# Reading mutations in a minibinder against threonylcarbamoyl-AMP synthase

The target is threonylcarbamoyl-AMP synthase from Buchnera aphidicola subsp. Baizongia pistaciae: MNILSLSECVDRLRKNLVIAYPTESVLGLGCNPESIDAVKVLLKLKKRKLNKGFILVASHFNQIRSYISESKLSIYHKKILYSSWPDTITYLLPAKSFVPDWLTGRSNFLGIRISAHNGINKLCSAFGKAIISTSANISGRNPCRTYEEFLKQFGTTVPILCGPLGTRKNPSKILNIINGSLIRHG

The starting design is a 77-residue minibinder with three helices: NDPREPMNPEQLEEFIQIMFKGFRVLAKFRKDRGNEELKRQVKEYQRQMLDILEKHPVSPEQVKEMDKRLKEFFAQQ

The two are predicted to dock like this:
């Protein structure tokens, strides 16, 4: 059984390797968002093409600030964001031009969640950076919610951080902050 | 393709008042972070705002009005 401590998971993130970890609702897969090599491994695990962006999860806004074009956010936008987080909601935020396409999915937006989940907060704080967050499933299959389900889809090839899921039933709601578009209900 | 319509003026005013109530409770909560009732109230106002935003996208003109109202609101605090 390949269950790892926090420090072991952080070491893997620093080595540009993939980990699994509990989230607010389902098990997640993640890696260093700045490593295309790590992202390619993640895509192979999920059997997914490199044509979609990824949500970044962080413990506080300062970990994602450098990715975001804050000048495109009004007073209203900033007040909504700062009053909404930490929470289970994901916002699509204007991305700076240098943010890689593997994160934005060739859009001008980046999906960001500032999580209240204890395990996620410990990961991001110890890693010192935001982490890619995607559901732990092979494309087309249901997200894993238990270690048994994770073993069935991934075997022991990806280690998992020890800890409980949160109490949410579904993955996060996704909302575009600028135009108010609802991308996913949650 | 977004079939939702922006808020009408009455709905926008309701949304703004919910937002102000939420910010007043948030300010109290930030001074008393162990207060679970204040935390619950903050989350309830956030939920109400998100419910409205799920149904009604915010137009650029409405964002400008909200910016003005927020400047006035915080100048009085």
């Amino acid at each position: 059984m390949n269950i790892l401590s926090l420090s072991e998971c952080v070491d893997r993130l620093r080595k540009n390797l993939v980990i699994a970890y509990p989230t607010e609702s389902v098990l997640g897969l993640g890696c260093n968002p700045e490593s295309i090599d790590a992202v390619k491994v993640l895509l192979k695990l999920k059997k997914r093409k490199l044509n979609k962006g990824f949500i970044l999860v962080a413990s506080h806004f300062n970990q994602i600030r450098s990715y975001i074009s804050e000048s495109k956010l009004s007073i209203y936008h900033k007040k909504i964001l700062y009053s909404s987080w930490p929470d289970t909601i994901t916002y699509l935020l204007p991305a700076k031009s240098f943010v890689p396409d593997w994160l934005t999915g060739r859009s001008n937006f980046l999906g960001i969640r500032i999580s209240a989940h204890n395990g996620i907060n410990k990961l991001c704080s110890a890693f010192g950076k935001a982490i890619i967050s995607t559901s732990a499933n092979i494309s087309g299959r249901n997200p894993c919610r238990t270690y048994e389900e994770f073993l069935k889809q991934f075997g022991t090839t990806v280690p998992i951080l020890c800890g409980p899921l949160g109490t949410r039933k579904n993955p996060s709601k996704i909302l575009n902050i600028i135009n108010g578009s609802l991308i996913r209900h949650g | 393709n977004d079939p939702r319509e922006p808020m009408n003026p009455e709905q926008l005013e309701e949304f703004i008042q919910i937002m102000f109530k939420g910010f007043r409770v948030l300010a109290k909560f930030r001074k008393d972070r162990g207060n679970e009732e204040l935390k619950r109230q903050v989350k309830e106002y956030q939920r109400q705002m998100l419910d409205i935003l799920e149904k009604h996208p915010v137009s650029p003109e409405q964002v400008k009005e909200m910016d003005k109202r927020l400047k006035e609101f915080f100048a009085q605090q």

The site has two main parts. One is a helical stretch carrying target I75, Y76, K79 and S83, which meets binder helices 1 and 3. The other consists of loops and a strand between target K173 and H185, reached by binder helix 2 and the binder's N-terminal tail. Structures and binding outcomes alike come from a prediction model, with nothing measured in a laboratory.

Each mutant is made from and compared with the template, the best design so far. Residues belong to the binder unless marked as the target's.

## R to V at position 4, E to Q at 54, D to S at 67

R4 hydrogen-bonds to target G180, E54 forms a salt bridge with target K173, and D67 hydrogen-bonds to target S74 and the backbone of target I75 and Y76. What happens when all three lose their charge?

The mutant is a far poorer predicted binder, and the model cannot place it reliably. Lost polar contacts are a plausible cause, though no single mutation can be blamed.

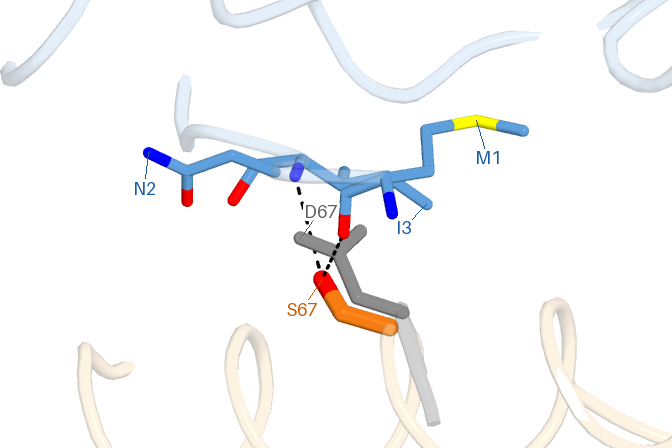
D to S at position 67, with the old binder overlaid on the new pose, showing the old side chain in gray, the new in orange, and target M1, N2 and I3 in blue. These views use one predicted model apiece and draw its polar contacts as dashes; the text goes by what most predictions agree on, which may be fewer bonds.

## G to R at position 22, V to T at 63

G22 in helix 1 makes no lasting contact, and V63 in helix 3 grazes target S74 and H77. How do arginine and threonine compare?

They are predicted to improve binding, and both enter the template. R22 hydrogen-bonds to the side chain and backbone of target S83, while T63 remains peripheral. Arginine's reach probably helps, although contacts also shift elsewhere.

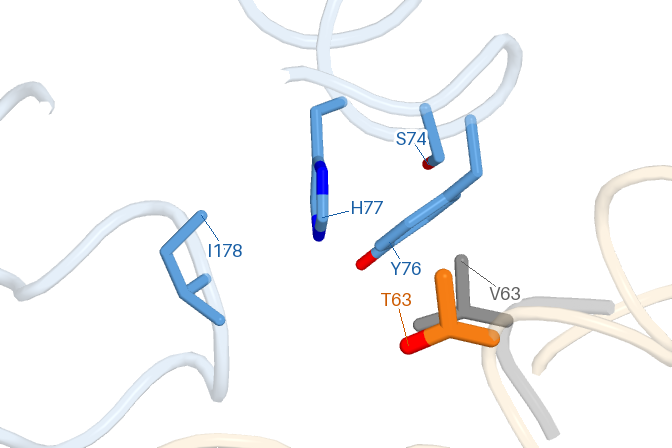
V to T at position 63, beside target S74, Y76, H77 and I178.

## R to Q at position 22, F to D at 74

R22 holds target S83, and F74 in helix 3 lies against target K79. What comes of shortening the first and making the second acidic?

By the model, this mutant is less likely to bind. D74 forms a salt bridge with target K79, but Q22 scarcely reaches target S83. The new charge pair apparently cannot repay the lost hydrogen bonds and packing.

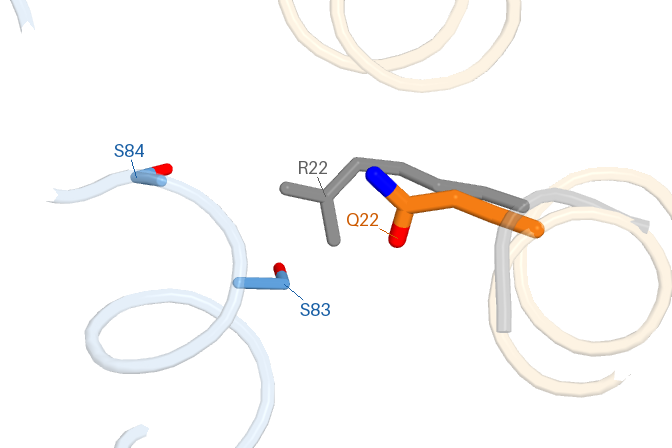
R to Q at position 22, near target S83 and S84.

## D to E at position 67, F to W at 74

D67 bonds to the backbone at the start of the target helix, and F74 rests on target K79. Does helix 3 suit larger residues of similar chemistry?

Predicted binding is severely impaired, and no dependable pose emerges. Glutamate may be too long for aspartate's hydrogen-bond geometry, or tryptophan too bulky.

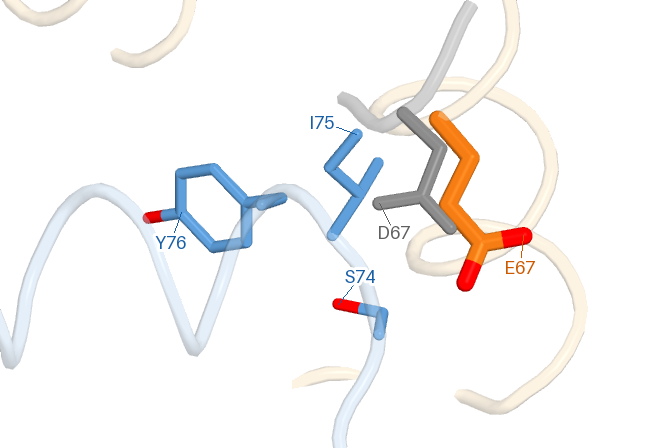
D to E at position 67, with target S74, I75 and Y76.

## Q to F at position 46, H to Y at 56, K to E at 71

Q46 in helix 2 hydrogen-bonds to target D87, loop residue H56 has no regular partner, and K71 leans on target I75. What do two new aromatic side chains and a charge reversal bring?

The result is a better predicted binder and becomes the template. F46 packs against target I80 and S84, Y56 stays free, and E71 still meets target I75. Covering nonpolar surface with F46 is the likeliest explanation, though that mutation is not tested alone.

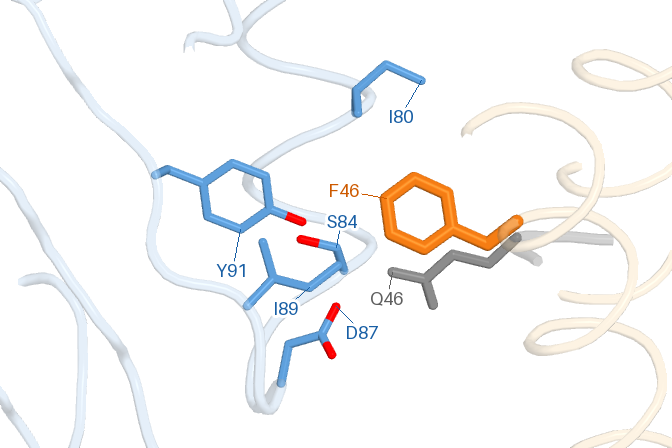
Q to F at position 46, among target I80, S84, D87, I89 and Y91.

## N to S at position 35, M to L at 66

N35 lies in a loop off the interface, while M66 in helix 3 touches target Y76. Do serine and leucine make a difference?

Predicted binding is about the same, so the template stays. L66 also meets target Y76, suggesting that another hydrophobic side chain can do methionine's job.

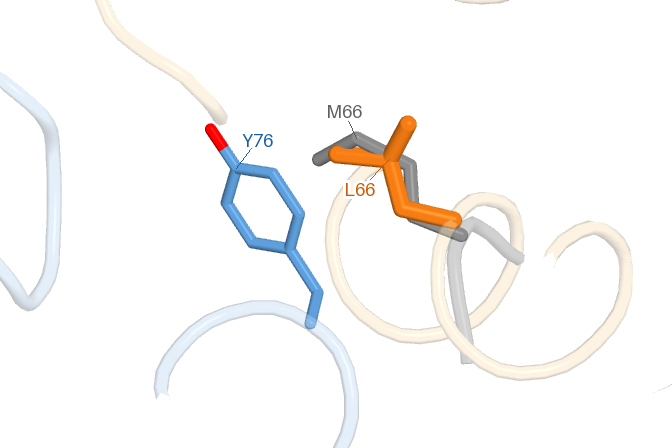
M to L at position 66, beside target Y76.

## P to S at position 57, M to I at 66, E to K at 71

Loop residue P57 brushes target N179, M66 contacts target Y76, and E71 contacts target I75. How do serine, isoleucine and a restored lysine fare?

The model finds the mutant about as likely to bind, and it is not kept. I66 and K71 retain those partners, so charge seems unimportant at position 71. E54 loses its salt bridge to target K173 without evident cost.

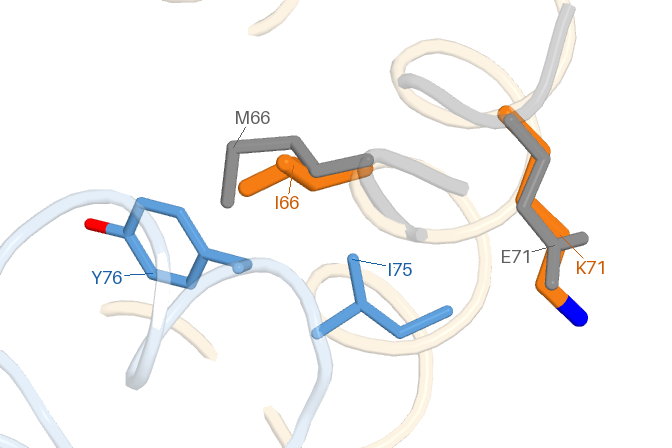
M to I at position 66 and E to K at 71, with target I75 and Y76.

## L to Q at position 53, E to M at 54

In helix 2, L53 lightly touches target Y76 and G180, while E54 pairs with target K173 and lies on target L182. What if the nonpolar and polar positions trade character?

This is predicted to impair binding greatly. Q53 gains hydrogen bonds to target Y76 and the backbone of target I177, and M54 keeps only the packing. Burying a polar amide may cost more than its bonds return, and losing the carboxylate may add to the damage.

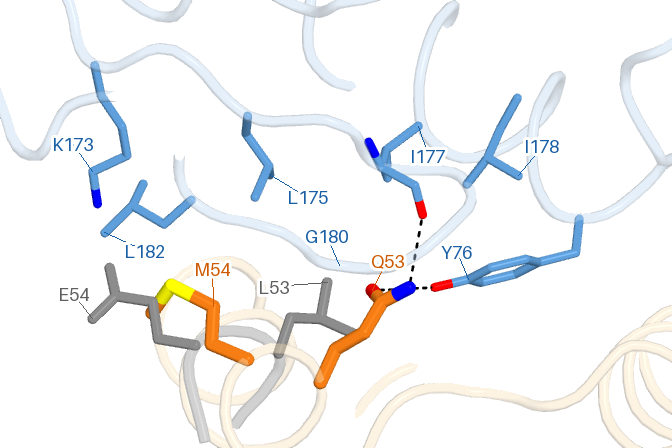
L to Q at position 53 and E to M at 54, with target Y76, K173, I177, G180 and L182.

## P to Y at position 57, D to L at 67

P57 skims target N179, and D67 hydrogen-bonds around target S74, I75 and Y76. Can tyrosine and leucine take their places?

The mutant is far less likely to bind, by the model, and its placement is uncertain. Leucine resembles aspartate in shape, but its side chain cannot accept hydrogen bonds, which probably leaves the target's backbone amides without a partner.

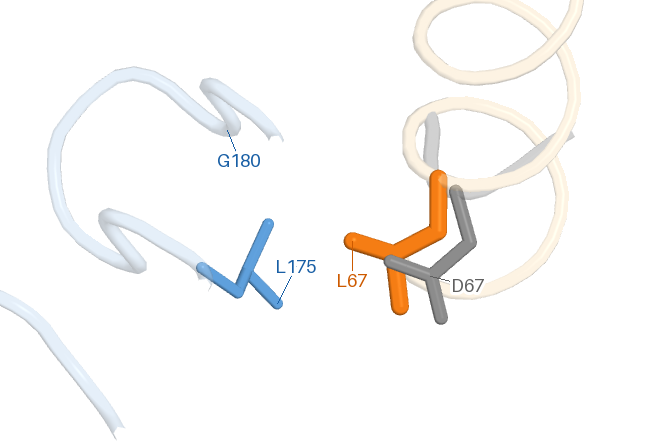
D to L at position 67, with the old binder overlaid on the new pose and target L175 and G180 drawn.

## P to Y at position 57, V to L at 58

P57 sits at the edge of target N179, and V58 makes a backbone-to-backbone hydrogen bond with it. How does this loop respond to larger residues?

It yields a poorer predicted binder. Y57 adds little contact, and L58 reaches target Y76 but loses the backbone bond, perhaps because the loop shifts. The milder decline suggests that tyrosine alone does not explain the previous mutant's collapse.

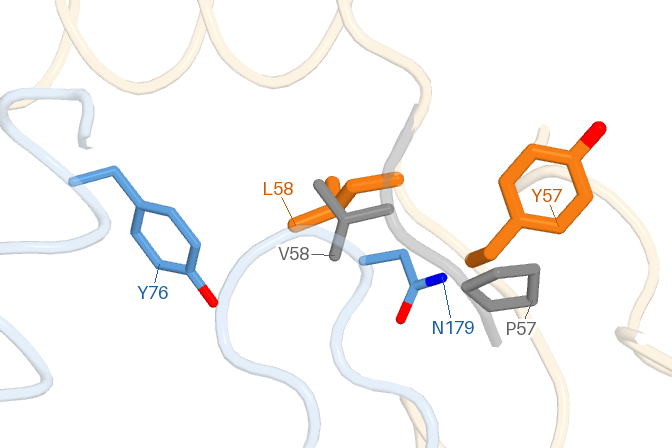
P to Y at position 57 and V to L at 58, near target Y76 and N179.

## P to A at position 57, M to L at 66

P57 has only a glancing contact with target N179, and M66 sits against target Y76. What happens when leucine at 66 comes with alanine in the loop?

The pair is predicted to improve binding slightly and is carried forward. Both positions keep their partners, while R4 now bonds to the backbone of target N179 and G180. That tail shift also occurs in mutants that do not improve, so the contacts leave this small gain unexplained.

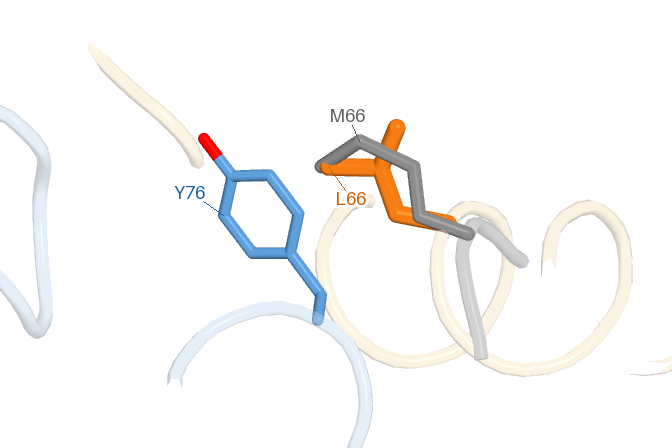
M to L at position 66, next to target Y76.

## D to Y at position 2, F to V at 46, L to V at 66

D2 grazes target N179 and S181, F46 covers target I80 and S84, and L66 meets target Y76. What follows from a tyrosine in the tail and two valines at the interface?

Binding becomes much less likely in the model, which finds no trustworthy pose. Valine is short and a weak helix former, so both packing and helix stability may suffer.

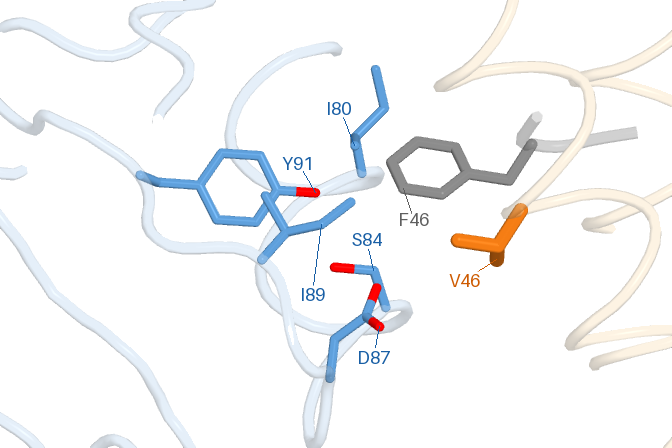
F to V at position 46, with target I80, S84, D87, I89 and Y91.

## D to E at position 2, M to L at 19

D2 only just reaches target N179 and S181, and M19 in helix 1 rests on target Y76. Do two conservative mutations matter?

Together they are predicted to impair binding. L19 still touches target Y76, and new contacts form with target W85, but E2 sits free and R4 loses its hold on the target loop. Release of the tail may contribute, though the cause is unclear.

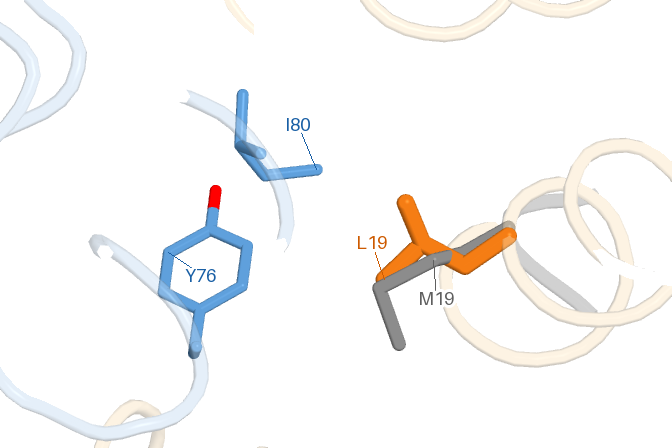
M to L at position 19, near target Y76 and I80.

## D to A at position 2, F to E at 74

D2 lies at the fringe of target N179 and S181, while F74 presses against target K79. What if the tail loses an acid and helix 3 gains one?

Predicted binding hardly changes, and the template stands. E74 forms a salt bridge with target K79, and N1 and P3 take over tail contacts from R4. A charge pair can apparently replace ring packing here, which points toward position 22 in the earlier mutant with Q22 and D74.

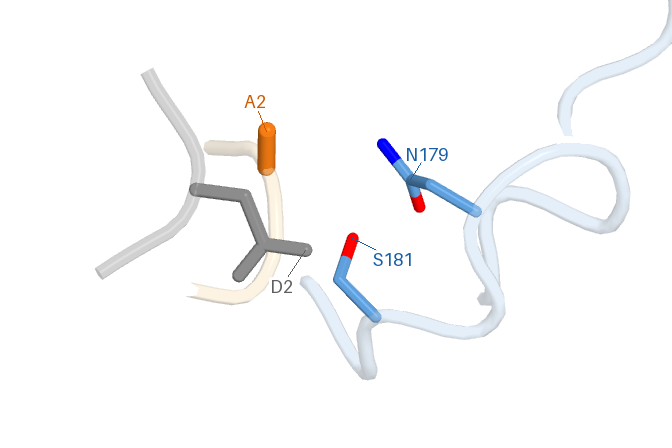
D to A at position 2, beside target N179 and S181.

## F to D at position 23, R to H at 30

In helix 1, F23 lies across target K79 and S83, and R30 brushes target S83. Can an acid replace this ring too, alongside a histidine at 30?

The mutant is a much poorer predicted binder. D23 does pair with target K79, but H30 makes no lasting contact and E54 loses target H185. The ring probably provides packing that a salt bridge cannot replace.

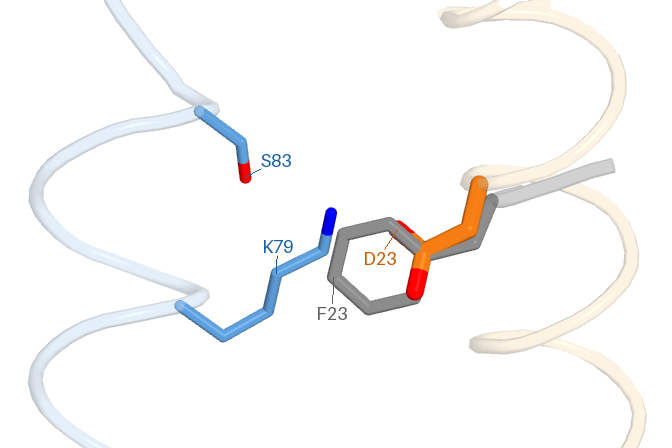
F to D at position 23, with target K79 and S83.

## A to K at position 27, Y to L at 45

Neither A27 in helix 1 nor Y45 in helix 2 consistently touches the target. What do lysine and leucine do there?

They make binding less likely, by the model. Neither reaches the target, yet F23 loses contact with target S83 and E54 with target L182. The effect may be indirect, through the way the binder's helices fit together.

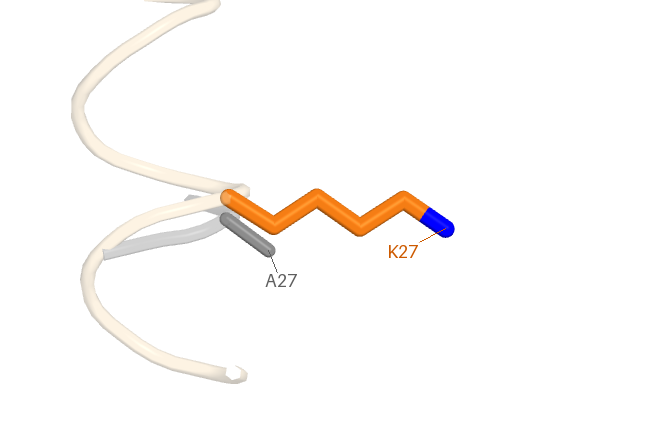
A to K at position 27, with no target residue close enough to draw.

## M to L at position 19, K to N at 21, F to L at 23

M19 touches target Y76, K21 has no steady partner, and F23 covers target K79 and S83. Is leucine enough at both contact positions, with asparagine between them?

The model predicts a large loss of binding. L19 keeps its partner, but L23 no longer holds the target, and F46 and E54 shed contacts too. Position 23 seems to need the ring's size as well as its hydrophobicity, although the other mutations may share the blame.

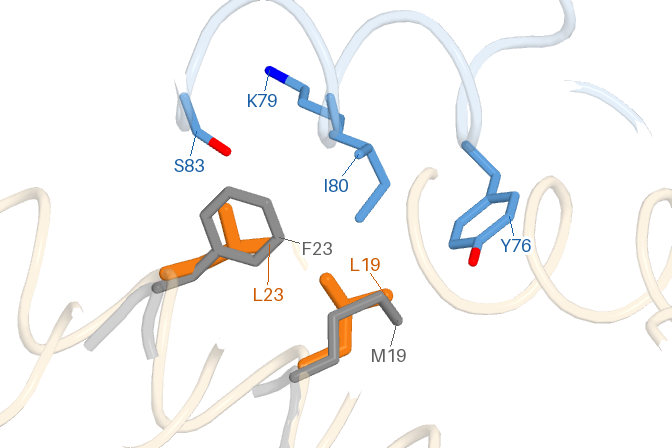
M to L at position 19 and F to L at 23, facing target Y76, K79, I80 and S83.

## D to E at position 2, R to K at 22, L to F at 53

D2 skirts target N179 and S181, R22 bonds to target S83, and L53 sits on target G180. How do two charge-preserving swaps and a larger hydrophobic residue fare?

They give a far poorer predicted binder. F53 spreads onto target L175 and I177, but K22 loses the bond to the backbone of target S83, and F46 leaves target I80. Lysine may be an incomplete substitute for arginine, or the new ring may displace helix 2.

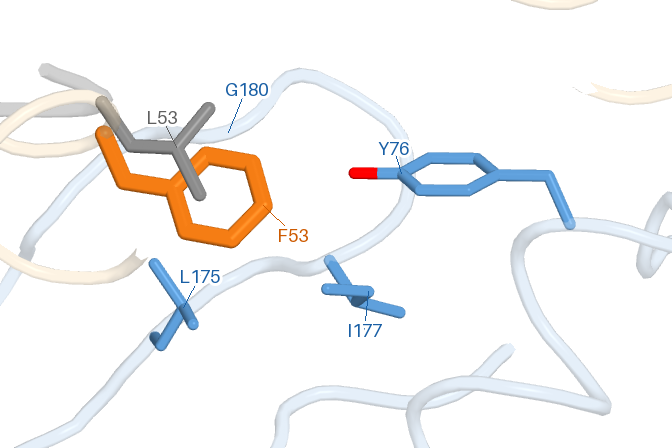
L to F at position 53, among target Y76, L175, I177 and G180.

## F to K at position 46, T to I at 63

F46 lies on target I80 and S84, while T63 loosely borders target S74, Y76, H77 and I178. What if the first becomes charged and the second nonpolar?

The combination is predicted to impair binding. K46 forms a salt bridge with target D87, and I63 packs against target Y76 and H77. As with the original glutamine, a polar link to target D87 seems worth less than aromatic packing.

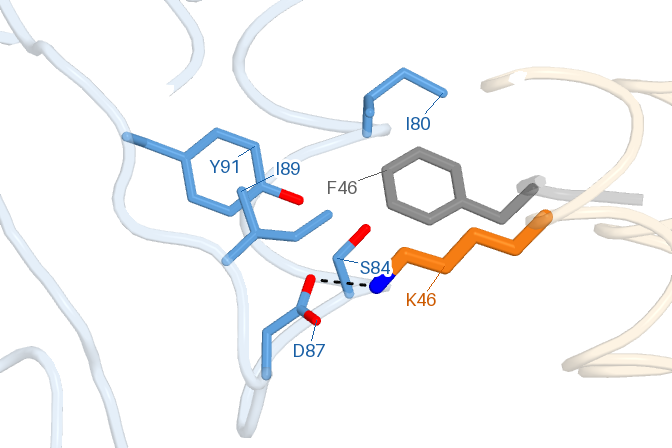
F to K at position 46, with target I80, S84, D87, I89 and Y91.

## The final design and what the target favors

The best design is the template that acquires A57 and L66, having already gained R22, T63, F46, Y56 and E71. It is a far better predicted binder than the start, with a confidently modelled interface.

Its sequence is: NDPREPMNPEQLEEFIQIMFKRFRVLAKFRKDRGNEELKRQVKEYFRQMLDILEKYAVSPEQTKELDKRLEEFFAQQ

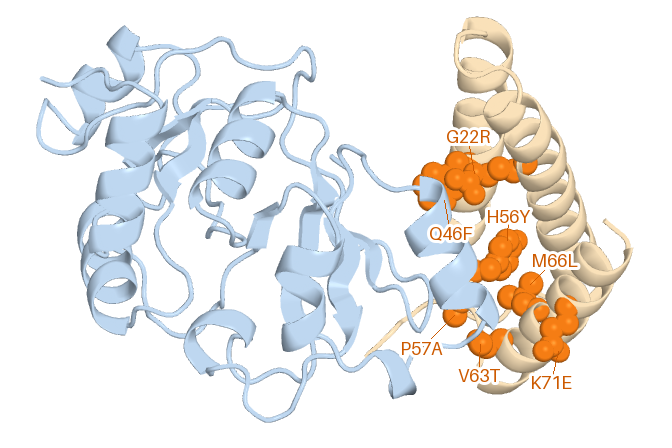
The final complex, with the target pale blue, the binder pale orange and the side chains that differ from the start as orange spheres.

Because the mutations come in groups, lessons about single positions remain inferences. Along the target helix, the predictions favor aspartate at 67 to accept hydrogen bonds from the exposed backbone, and arginine at 22 to engage target S83. Between these polar anchors they favor hydrophobic packing: F15, M19, L66 and L70 around target Y76, phenylalanine at 23 over target K79 and S83, and phenylalanine at 46 on target I80 and S84.

At the target's loops, they favor leucine at 53 against target G180, glutamate at 54 beside target L182 and H185, and V58 with its backbone bonded to target N179. There is more freedom elsewhere: position 66 accepts methionine, leucine or isoleucine, 71 takes either charge, and 74 tolerates glutamate.

The predictions argue against replacing D67, shrinking the rings at 23 and 46 or trading them for salt bridges, and placing a polar or bulkier residue at 53. They favor preserving these anchors over adding new contacts at their expense.